The target is a DUF4136 domain-containing protein from Planctomycetota.

Target sequence: MKLWTSIILSTLTLPFFIGCGSSVKKMTVSDTTLENKHPYSVKVEVTGWEKIGKLQTSGLSNERYAQTLTNSIKNTGLFKDVIDNGSDYKLKVTVLEHILPAHVGDFDLQLKTNWQLTDTTGKVIWTDTIASVYTSKLIDELTTFDRLQKANENLTKINIGDGLKNLSQLKL

Starting binder sequence: SAIEEMSREFERDLANFKRQLIANGVSEGNAQFLVDAGREQFNKQSTLETKRQAYDENIEKLRAFLEAARQ

Backbone model:
């Protein structure tokens, strides 16, 4: 009886693992048209989430954004590969702003990121600032917390998608 | 009434959570939004039992936000 109830509780309560994996998959860009694809390897770095004073409401963090961006680069083929060492280029994304709504009804969320592409000599060869907005409509079936999580997931996907499209305009 | 007393207790808890969020680096506006989100769900409920359930759910969610802010 004691072992049986302990097993049930431990197998049924994995919210952190399930929630984390689902958010990355939901935010990953897969179906976008790119102007150019870059036959080079890239290293991905993300910073700035720690300075926003923002809670992890949808699993957003430097690590989660970096994982989602890496998956999106691989799925779209924007770069040949994403590697940690010996890459041809480095892509650094810095979170500048993440603004929660002022009101609980219909609301907008905002995300602003700066993207920098650097060559092997450390020279910044491309930079862009990606400002994204997502609008959440009030739905009686969802709590505001649920709507916030979904809005953050959609907003992140939009932000990454726009960054990939802009980077694909660059001719390497 | 029981609902009025629960509502006063809930408002005290919301105020405490807002202060703790701000003390842990959450902006005033973000802390207010999170508290307002919890209040909205509580105010939608019409019975003592459903308000009690919303109370407990909102406190659990606010504790999770506070724990994340402390990291």
């Amino acid at each position: 009886m004691k072992l049986w109830t302990s097993i049930i509780l431990s197998t049924l309560t994995l919210p952190f693992f399930i929630g984390c994996g689902s958010s990355v998959k939901k935010m990953t860009v897969s179906d976008t048209t790119l102007e150019n694809k870059h036959p080079y390897s890239v290293k991905v770095e993300v910073t700035g989430w720690e300075k926003i004073g923002k809670l992890q409401t949808s699993g957003l963090s430097n690590e989660r954004y970096a994982q989602t961006l890496t998956n999106s680069i691989k799925n779209t083929g924007l770069f040949k590969d994403v590697i940690d060492n010996g890459s041809d280029y480095k892509l650094k994304v810095t979170v500048l702003e993440h603004i929660l709504p002022a009101h609980v009804g219909d609301f907008d969320l905002q995300l602003k990121t700066n993207w920098q592409l650097t060559d092997t000599t450390g020279k910044v060869i491309w930079t862009d600032t990606i400002a994204s907005v997502y609008t959440s409509k009030l739905i009686d079936e969802l709590t505001t917390f649920d709507r916030l999580q979904k809005a953050n997931e959609n907003l992140t996907k939009i932000n990454i998608g726009d960054g990939l499209k802009n980077l694909s305009q660059l001719k390497l | 009434s029981a609902i009025e007393e629960m509502s006063r207790e809930f408002e005290r808890d919301l105020a405490n959570f807002k202060r703790q969020l701000i003390a842990n680096g959450v902006s005033e506006g973000n802390a207010q939004f999170l508290v307002d989100a919890g209040r909205e769900q509580f105010n939608k409920q019409s019975t003592l039992e459903t308000k009690r359930q919303a109370y407990d759910e909102n406190i659990e969610k606010l504790r999770a936000f506070l724990e994340a802010a402390r990291q």

All structures and effects described here are predictions from a structural model, plausible but untested by experiment.

## Step 1: D56->N

The starting binder is the first reference, the design against which a mutation is judged. Its D56, on helix 3, has no lasting contact with the target. With D56->N, predicted binding is essentially unchanged, and D56 stays. The asparagine makes no lasting contact either, so this charge probably matters little to the interface.

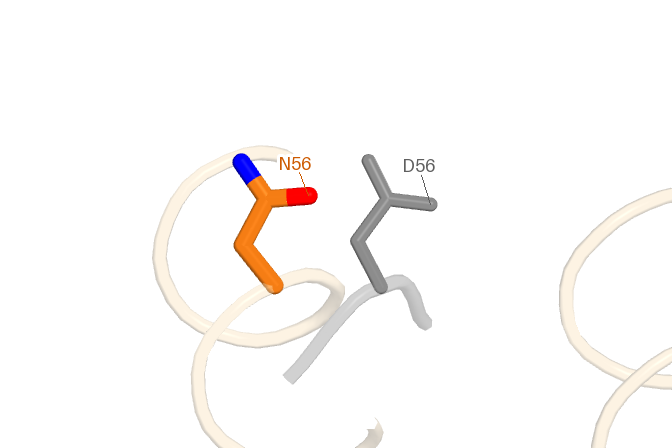
Binder mutation D56->N, with the old side chain gray and the new one orange; target residues, blue in close-ups, are too distant to appear here. Each close-up shows one of several predicted models, with close polar atoms joined by dashes; a bond that most other predictions lack is treated as absent in the text.

## Step 2: A37->W

A37, on binder helix 2, rests against target T144 and F145. Replacing its methyl group with a large indole, A37->W, is predicted to destabilize the complex severely and is dropped. The variant has no reliable modelled position on the target. Most likely the helix lies too close to the target here to admit the ring.

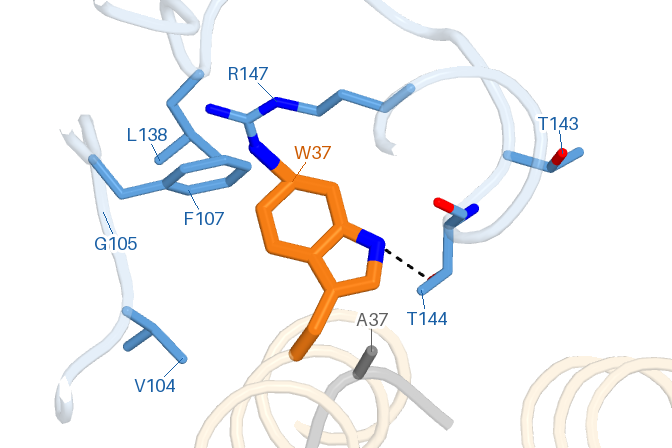
Binder mutation A37->W, with target residues including V104, F107 and T144.

## Step 3: E40->F

E40->F replaces a helix 2 glutamate that touches target V104 and hydrogen-bonds to target T144. The variant is expected to be about as strong a binder as the reference, which keeps E40. The ring meets target V104 and L138, while the hydrogen bond disappears and binder F33 loses contact with T144. New nonpolar packing may roughly repay these losses.

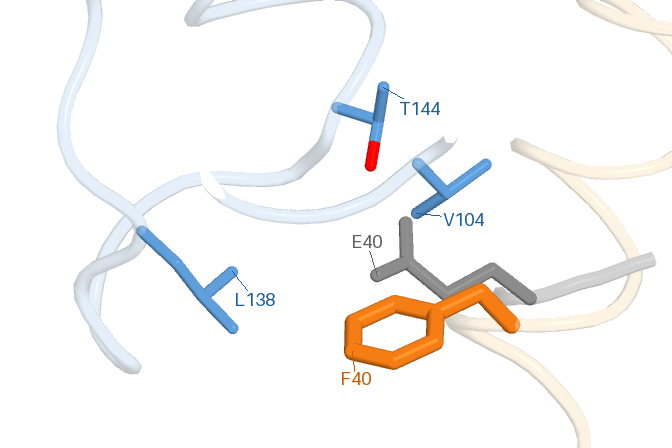
Binder mutation E40->F beside target V104, L138 and T144.

## Step 4: A37->R

A37->R puts a long, charged side chain in place of the alanine against target T144 and F145. This design is predicted to bind far more weakly, so alanine remains. No dependable bound arrangement emerges. Since arginine and tryptophan differ so much in chemistry, their shared bulk is the likely problem.

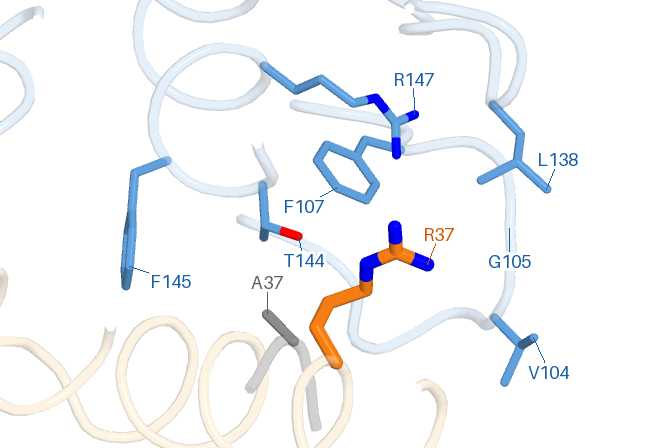
Binder mutation A37->R, with target residues including F107, T144, F145 and R147.

## Step 5: G25->E

G25 lies in a binder loop and just brushes target G53. G25->E adds an acidic side chain and restricts the backbone. The predicted stability of the complex hardly moves, and the mutation is not kept. The glutamate finds no steady partner, and binder F33 loses contact with target L148, apparently at little cost.

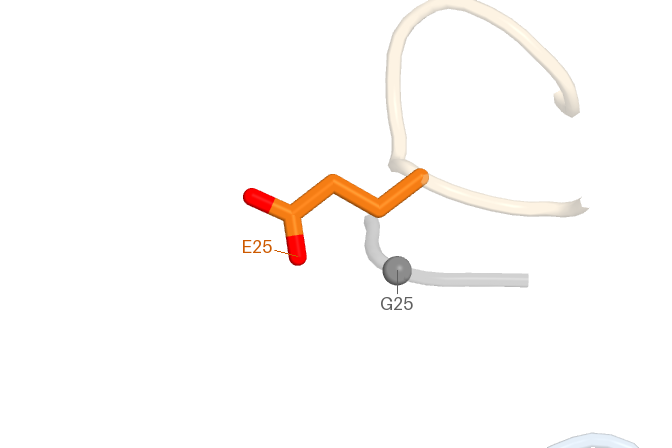
Binder mutation G25->E, with no target residue near enough to draw.

## Step 6: G38->K

G38->K alters another glycine, this one in helix 2 and in faint contact with target F145. The result is expected to be a much weaker binder, and G38 is retained. The variant cannot be placed on the target with confidence. Glycine probably leaves room for F145 that a lysine would fill.

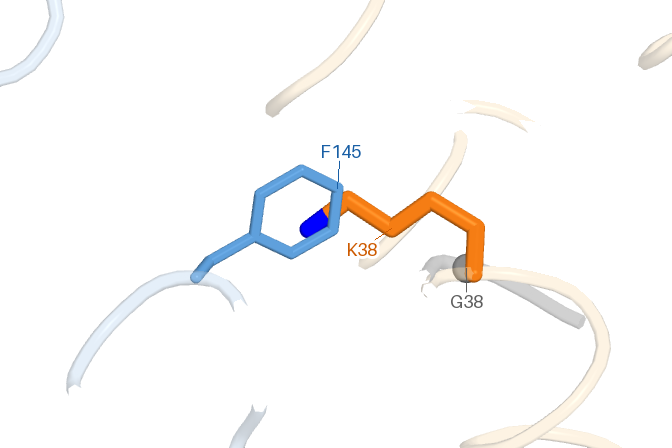
Binder mutation G38->K near target F145, with the variant overlaid on the earlier design's pose.

## Step 7: Q41->L

Q41, on binder helix 2, lies against target T143. Q41->L trades its amide for a branched hydrocarbon and is predicted to bind about equally well, leaving the reference as it is. Leucine still meets T143, although the binder shifts and its F33 loses target L148. The contact at position 41 seems not to require a polar group.

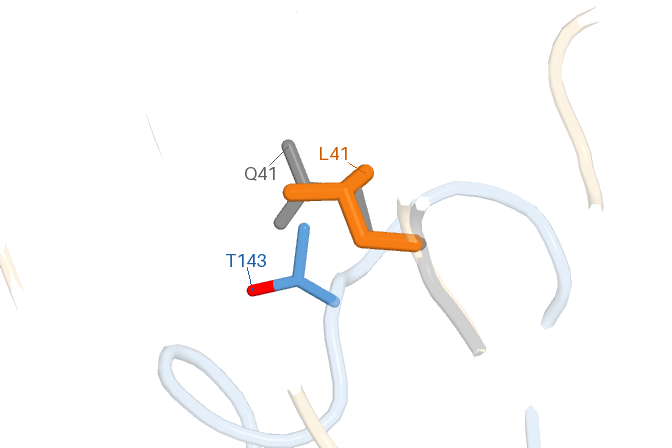
Binder mutation Q41->L beside target T143, with the old binder overlaid on the new pose.

## Step 8: N58->S

N58->S shortens a polar residue on helix 3 that only grazes target F145. The variant is predicted to bind more tightly and becomes the reference. Serine grazes F145 too, so the contacts do not explain the gain, though a smaller residue may fit more easily here.

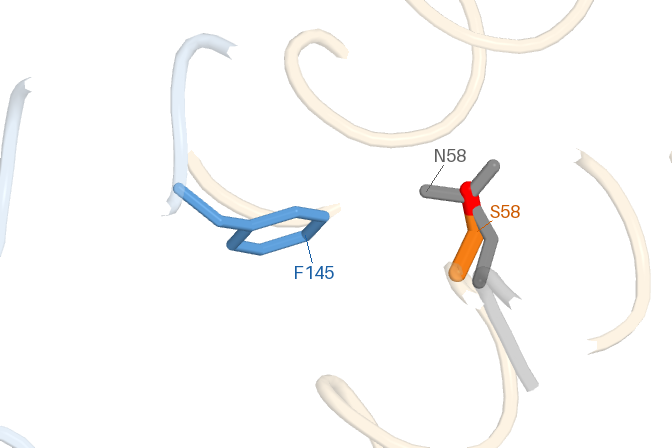
Binder mutation N58->S near target F145.

## Step 9: N30->H and F33->Y

N30->H and F33->Y come together on helix 2. Binder N30 touches target L100, while binder F33 nestles among target P101, H103, V104, F107, T144 and L148. The pair is predicted to destabilize the complex greatly, and neither is kept.

H30 now contacts target Q56, L100 and P101 and hydrogen-bonds to the P101 backbone. Y33 adds target A102 and a hydrogen bond to the T144 backbone, while binder E40 loses V104. Burying polar groups in this largely nonpolar patch may cost more than the new bonds return, but neither mutation can be blamed individually.

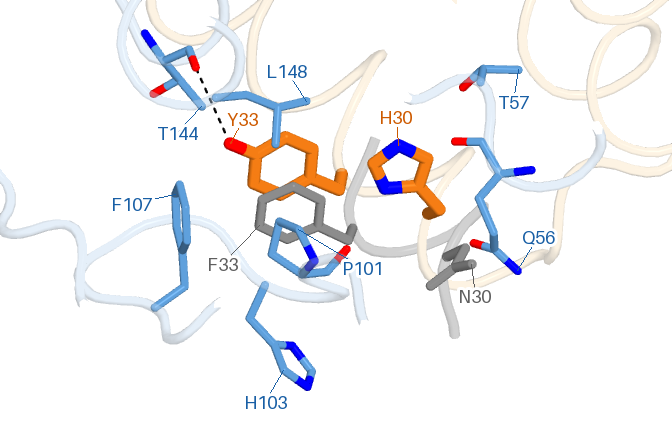
Binder mutations N30->H and F33->Y, with target residues including Q56, P101, F107 and T144.

## Step 10: D36->S and S58->K

D36->S removes a helix 2 acid that skims target V104, and S58->K lengthens the helix 3 residue next to target F145. Together they are predicted to make the design bind much more weakly, so both are dropped. No trustworthy complex emerges. Crowding by lysine would fit the gain from serine in step 8, but losing D36 could also matter.

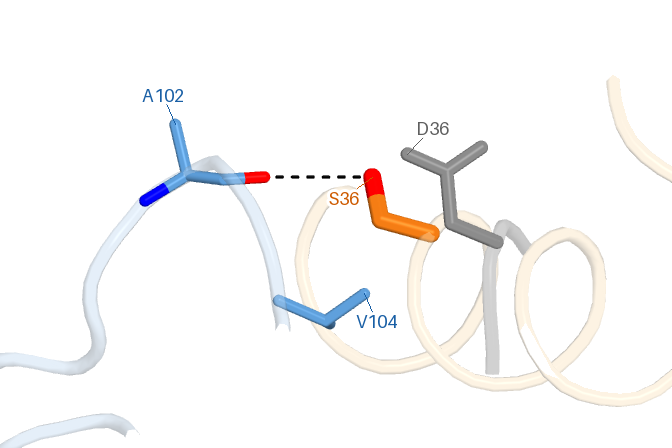
Binder mutation D36->S near target A102 and V104.

## Step 11: E40->T

E40->T shortens the glutamate that contacts target V104 and hydrogen-bonds to target T144. A weaker binder is expected, and E40 stays. Threonine keeps V104 but loses the bond. Phenylalanine also lost it in step 3, yet reached target L138, which suggests that this position needs either the bond or extra packing in its place.

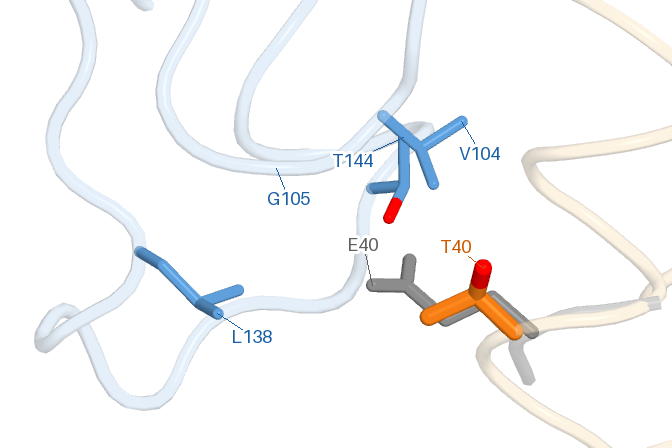
Binder mutation E40->T with target V104, G105, L138 and T144.

## Step 12: E57->Y

Binder E57, on helix 3, has no persistent partner on the target. E57->Y is predicted to stabilize the complex and joins the reference. Tyrosine lies against target T143 and F145 and hydrogen-bonds to T143. Its ring and hydroxyl appear to suit this mixed aromatic and polar surface, drawing an unused position into the interface.

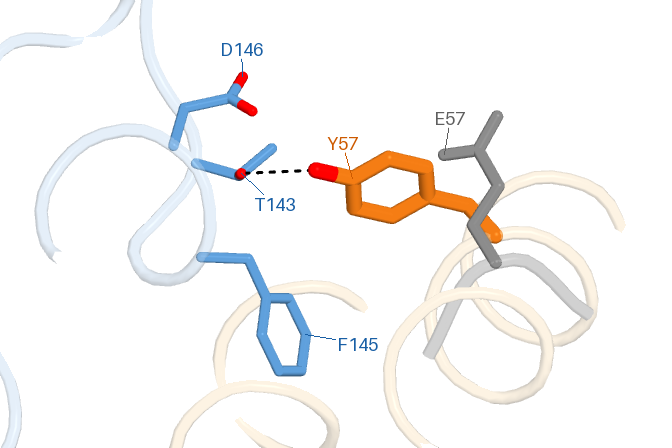
Binder mutation E57->Y with target T143, F145 and D146.

## Step 13: A64->S

A64->S adds a hydroxyl to a helix 3 alanine in marginal contact with target T57. Predicted binding stays about level, and the reference is unchanged. Serine forms no steady contact, suggesting that this position contributes little in the present arrangement.

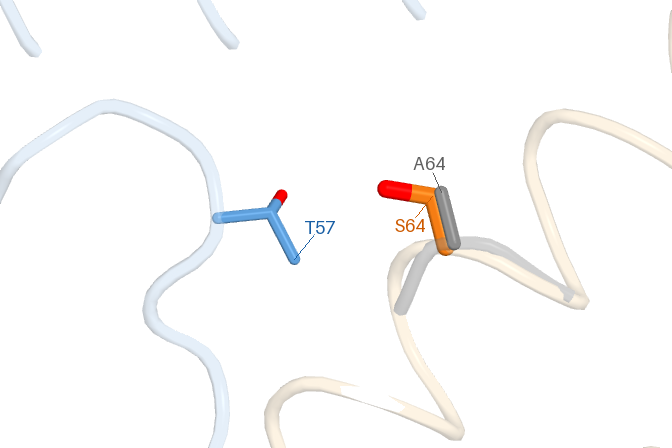
Binder mutation A64->S near target T57.

## Step 14: F65->H

In the reference, F65 on helix 3 sits against target L55, T57 and F145. F65->H, which gives a smaller and more polar ring, is predicted neither to stabilize nor to destabilize the complex appreciably, and the reference stands. The binder shifts, with histidine only brushing target L55, S58 and F145. The contacts do not explain why the lost packing costs so little.

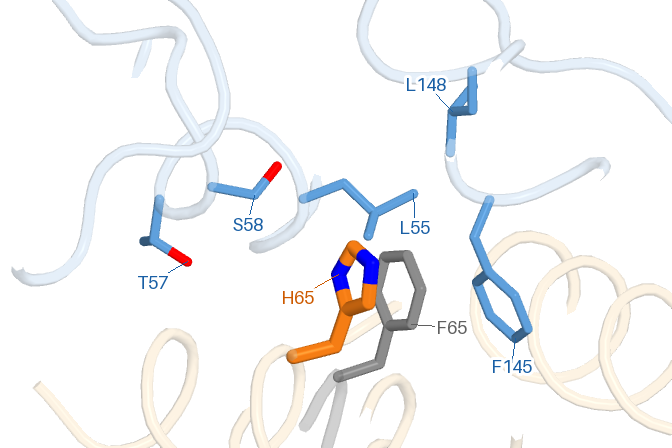
Binder mutation F65->H with target L55, T57, S58, F145 and L148.

## Step 15: L34->E and K44->F

L34->E and K44->F both fall on helix 2, where L34 lightly touches target L55, F145 and L148, and K44 just reaches target L142. The double mutant is expected to be a far weaker binder and is set aside. Its placement on the target is uncertain. A charge among the nonpolar neighbors of position 34 is a plausible cause, though its effect cannot be separated from that of K44->F.

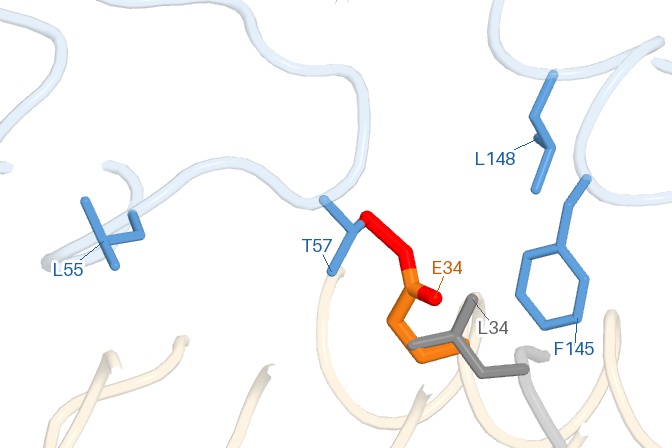
Binder mutation L34->E with target L55, T57, F145 and L148.

## Step 16: N30->W

Binder N30, on helix 2, contacts target L55 and L100 in the current reference. With N30->W the design is predicted to bind more tightly, and the mutation is carried forward. The binder repositions, setting tryptophan against target L100, P101 and L148, while binder F33 gains target A102 and gives up L148. The broad indole probably covers this nonpolar patch better than a small amide can.

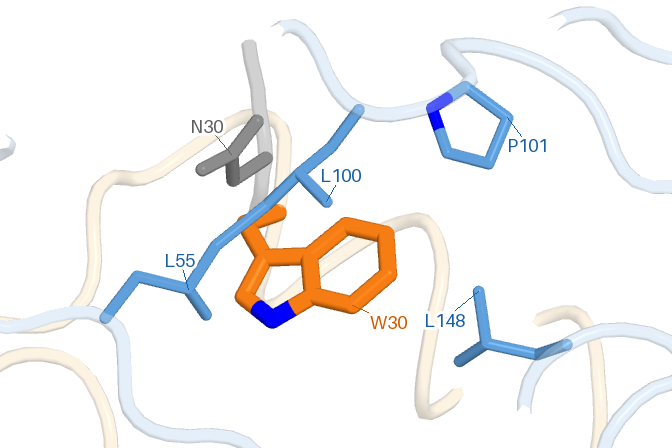
Binder mutation N30->W with target L55, L100, P101 and L148.

## Step 17: A64->S and F65->H

A64->S and F65->H now return as a pair on helix 3. In the repositioned reference, A64 grazes target F17, and F65 rests on target F145 and L148. The combination is predicted to stabilize the complex and becomes the reference.

S64 only skims target C20, whereas H65 lies against target C20, T57 and F145 and hydrogen-bonds to both the backbone and side chain of T57. Each mutation alone was neutral before W30 arrived, so the shift in step 16 may have brought these bonds within reach. The two mutations might also depend on each other, since neither is tested alone in this background.

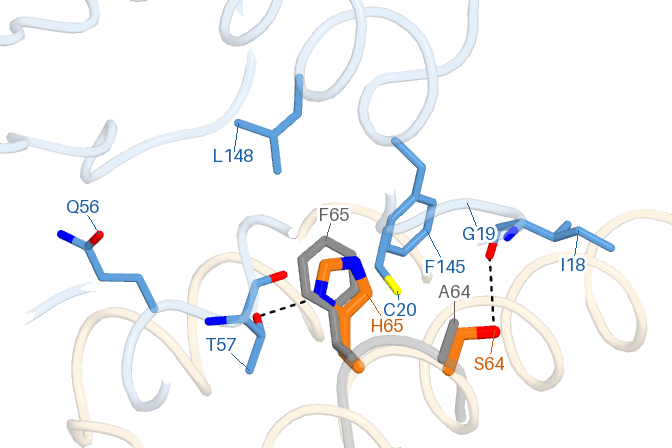
Binder mutations A64->S and F65->H, with target residues including C20, T57 and F145.

## Step 18: A37->S

A37->S adds just a hydroxyl to the helix 2 alanine facing target T144 and F145. The variant is predicted to bind more weakly and is not kept. Serine touches the same residues, so the likely cost is a polar group confined in a snug site without a hydrogen bond to the target. The penalty is milder than for tryptophan or arginine, consistent with a site that favors a small, nonpolar residue.

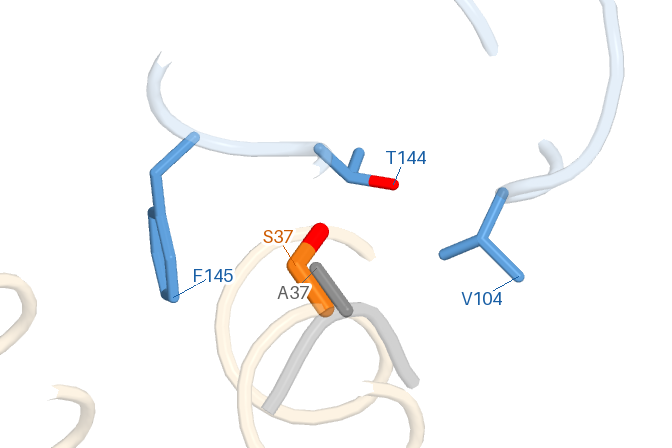
Binder mutation A37->S with target V104, T144 and F145.

## What the target wants from a binder

The best design is the reference from step 17, carrying N30->W, E57->Y, N58->S, A64->S and F65->H. It is predicted to bind far more tightly than the starting binder, and its interface is modelled with confidence.

Final binder sequence: SAIEEMSREFERDLANFKRQLIANGVSEGWAQFLVDAGREQFNKQSTLETKRQAYDYSIEKLRSHLEAARQ

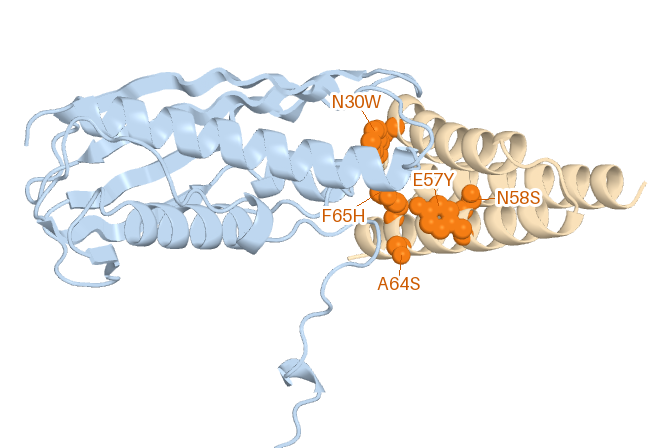
The final complex, with the target pale blue, the binder pale orange and side chains that differ from the start as orange spheres.

On binder helix 2, the predictions favor aromatic rings at positions 30 and 33. W30 covers target L100, P101 and L148 and, in the final complex, hydrogen-bonds to target T57 and the Q56 backbone. F33 lies against target P101 through V104, F107 and T144. Alanine suits position 37, and position 40 favors a side chain that can bond to target T144 or reach L138. Either glutamine or leucine serves at 41.

On helix 3, they favor surrounding target F145 with binder Y57, K61 and H65, with a small serine at 58. Y57 also hydrogen-bonds to target T143 and D146, and H65 to target T57, although histidine's advantage appears only alongside W30 and S64.

The predictions argue against bulk at binder positions 37 and 38, a hydroxyl at 37 and a short side chain such as threonine at 40. Less certainly, because the evidence comes from paired mutations, they also disfavor more polar rings at 30 and 33, a charge at 34 and a long side chain at 58.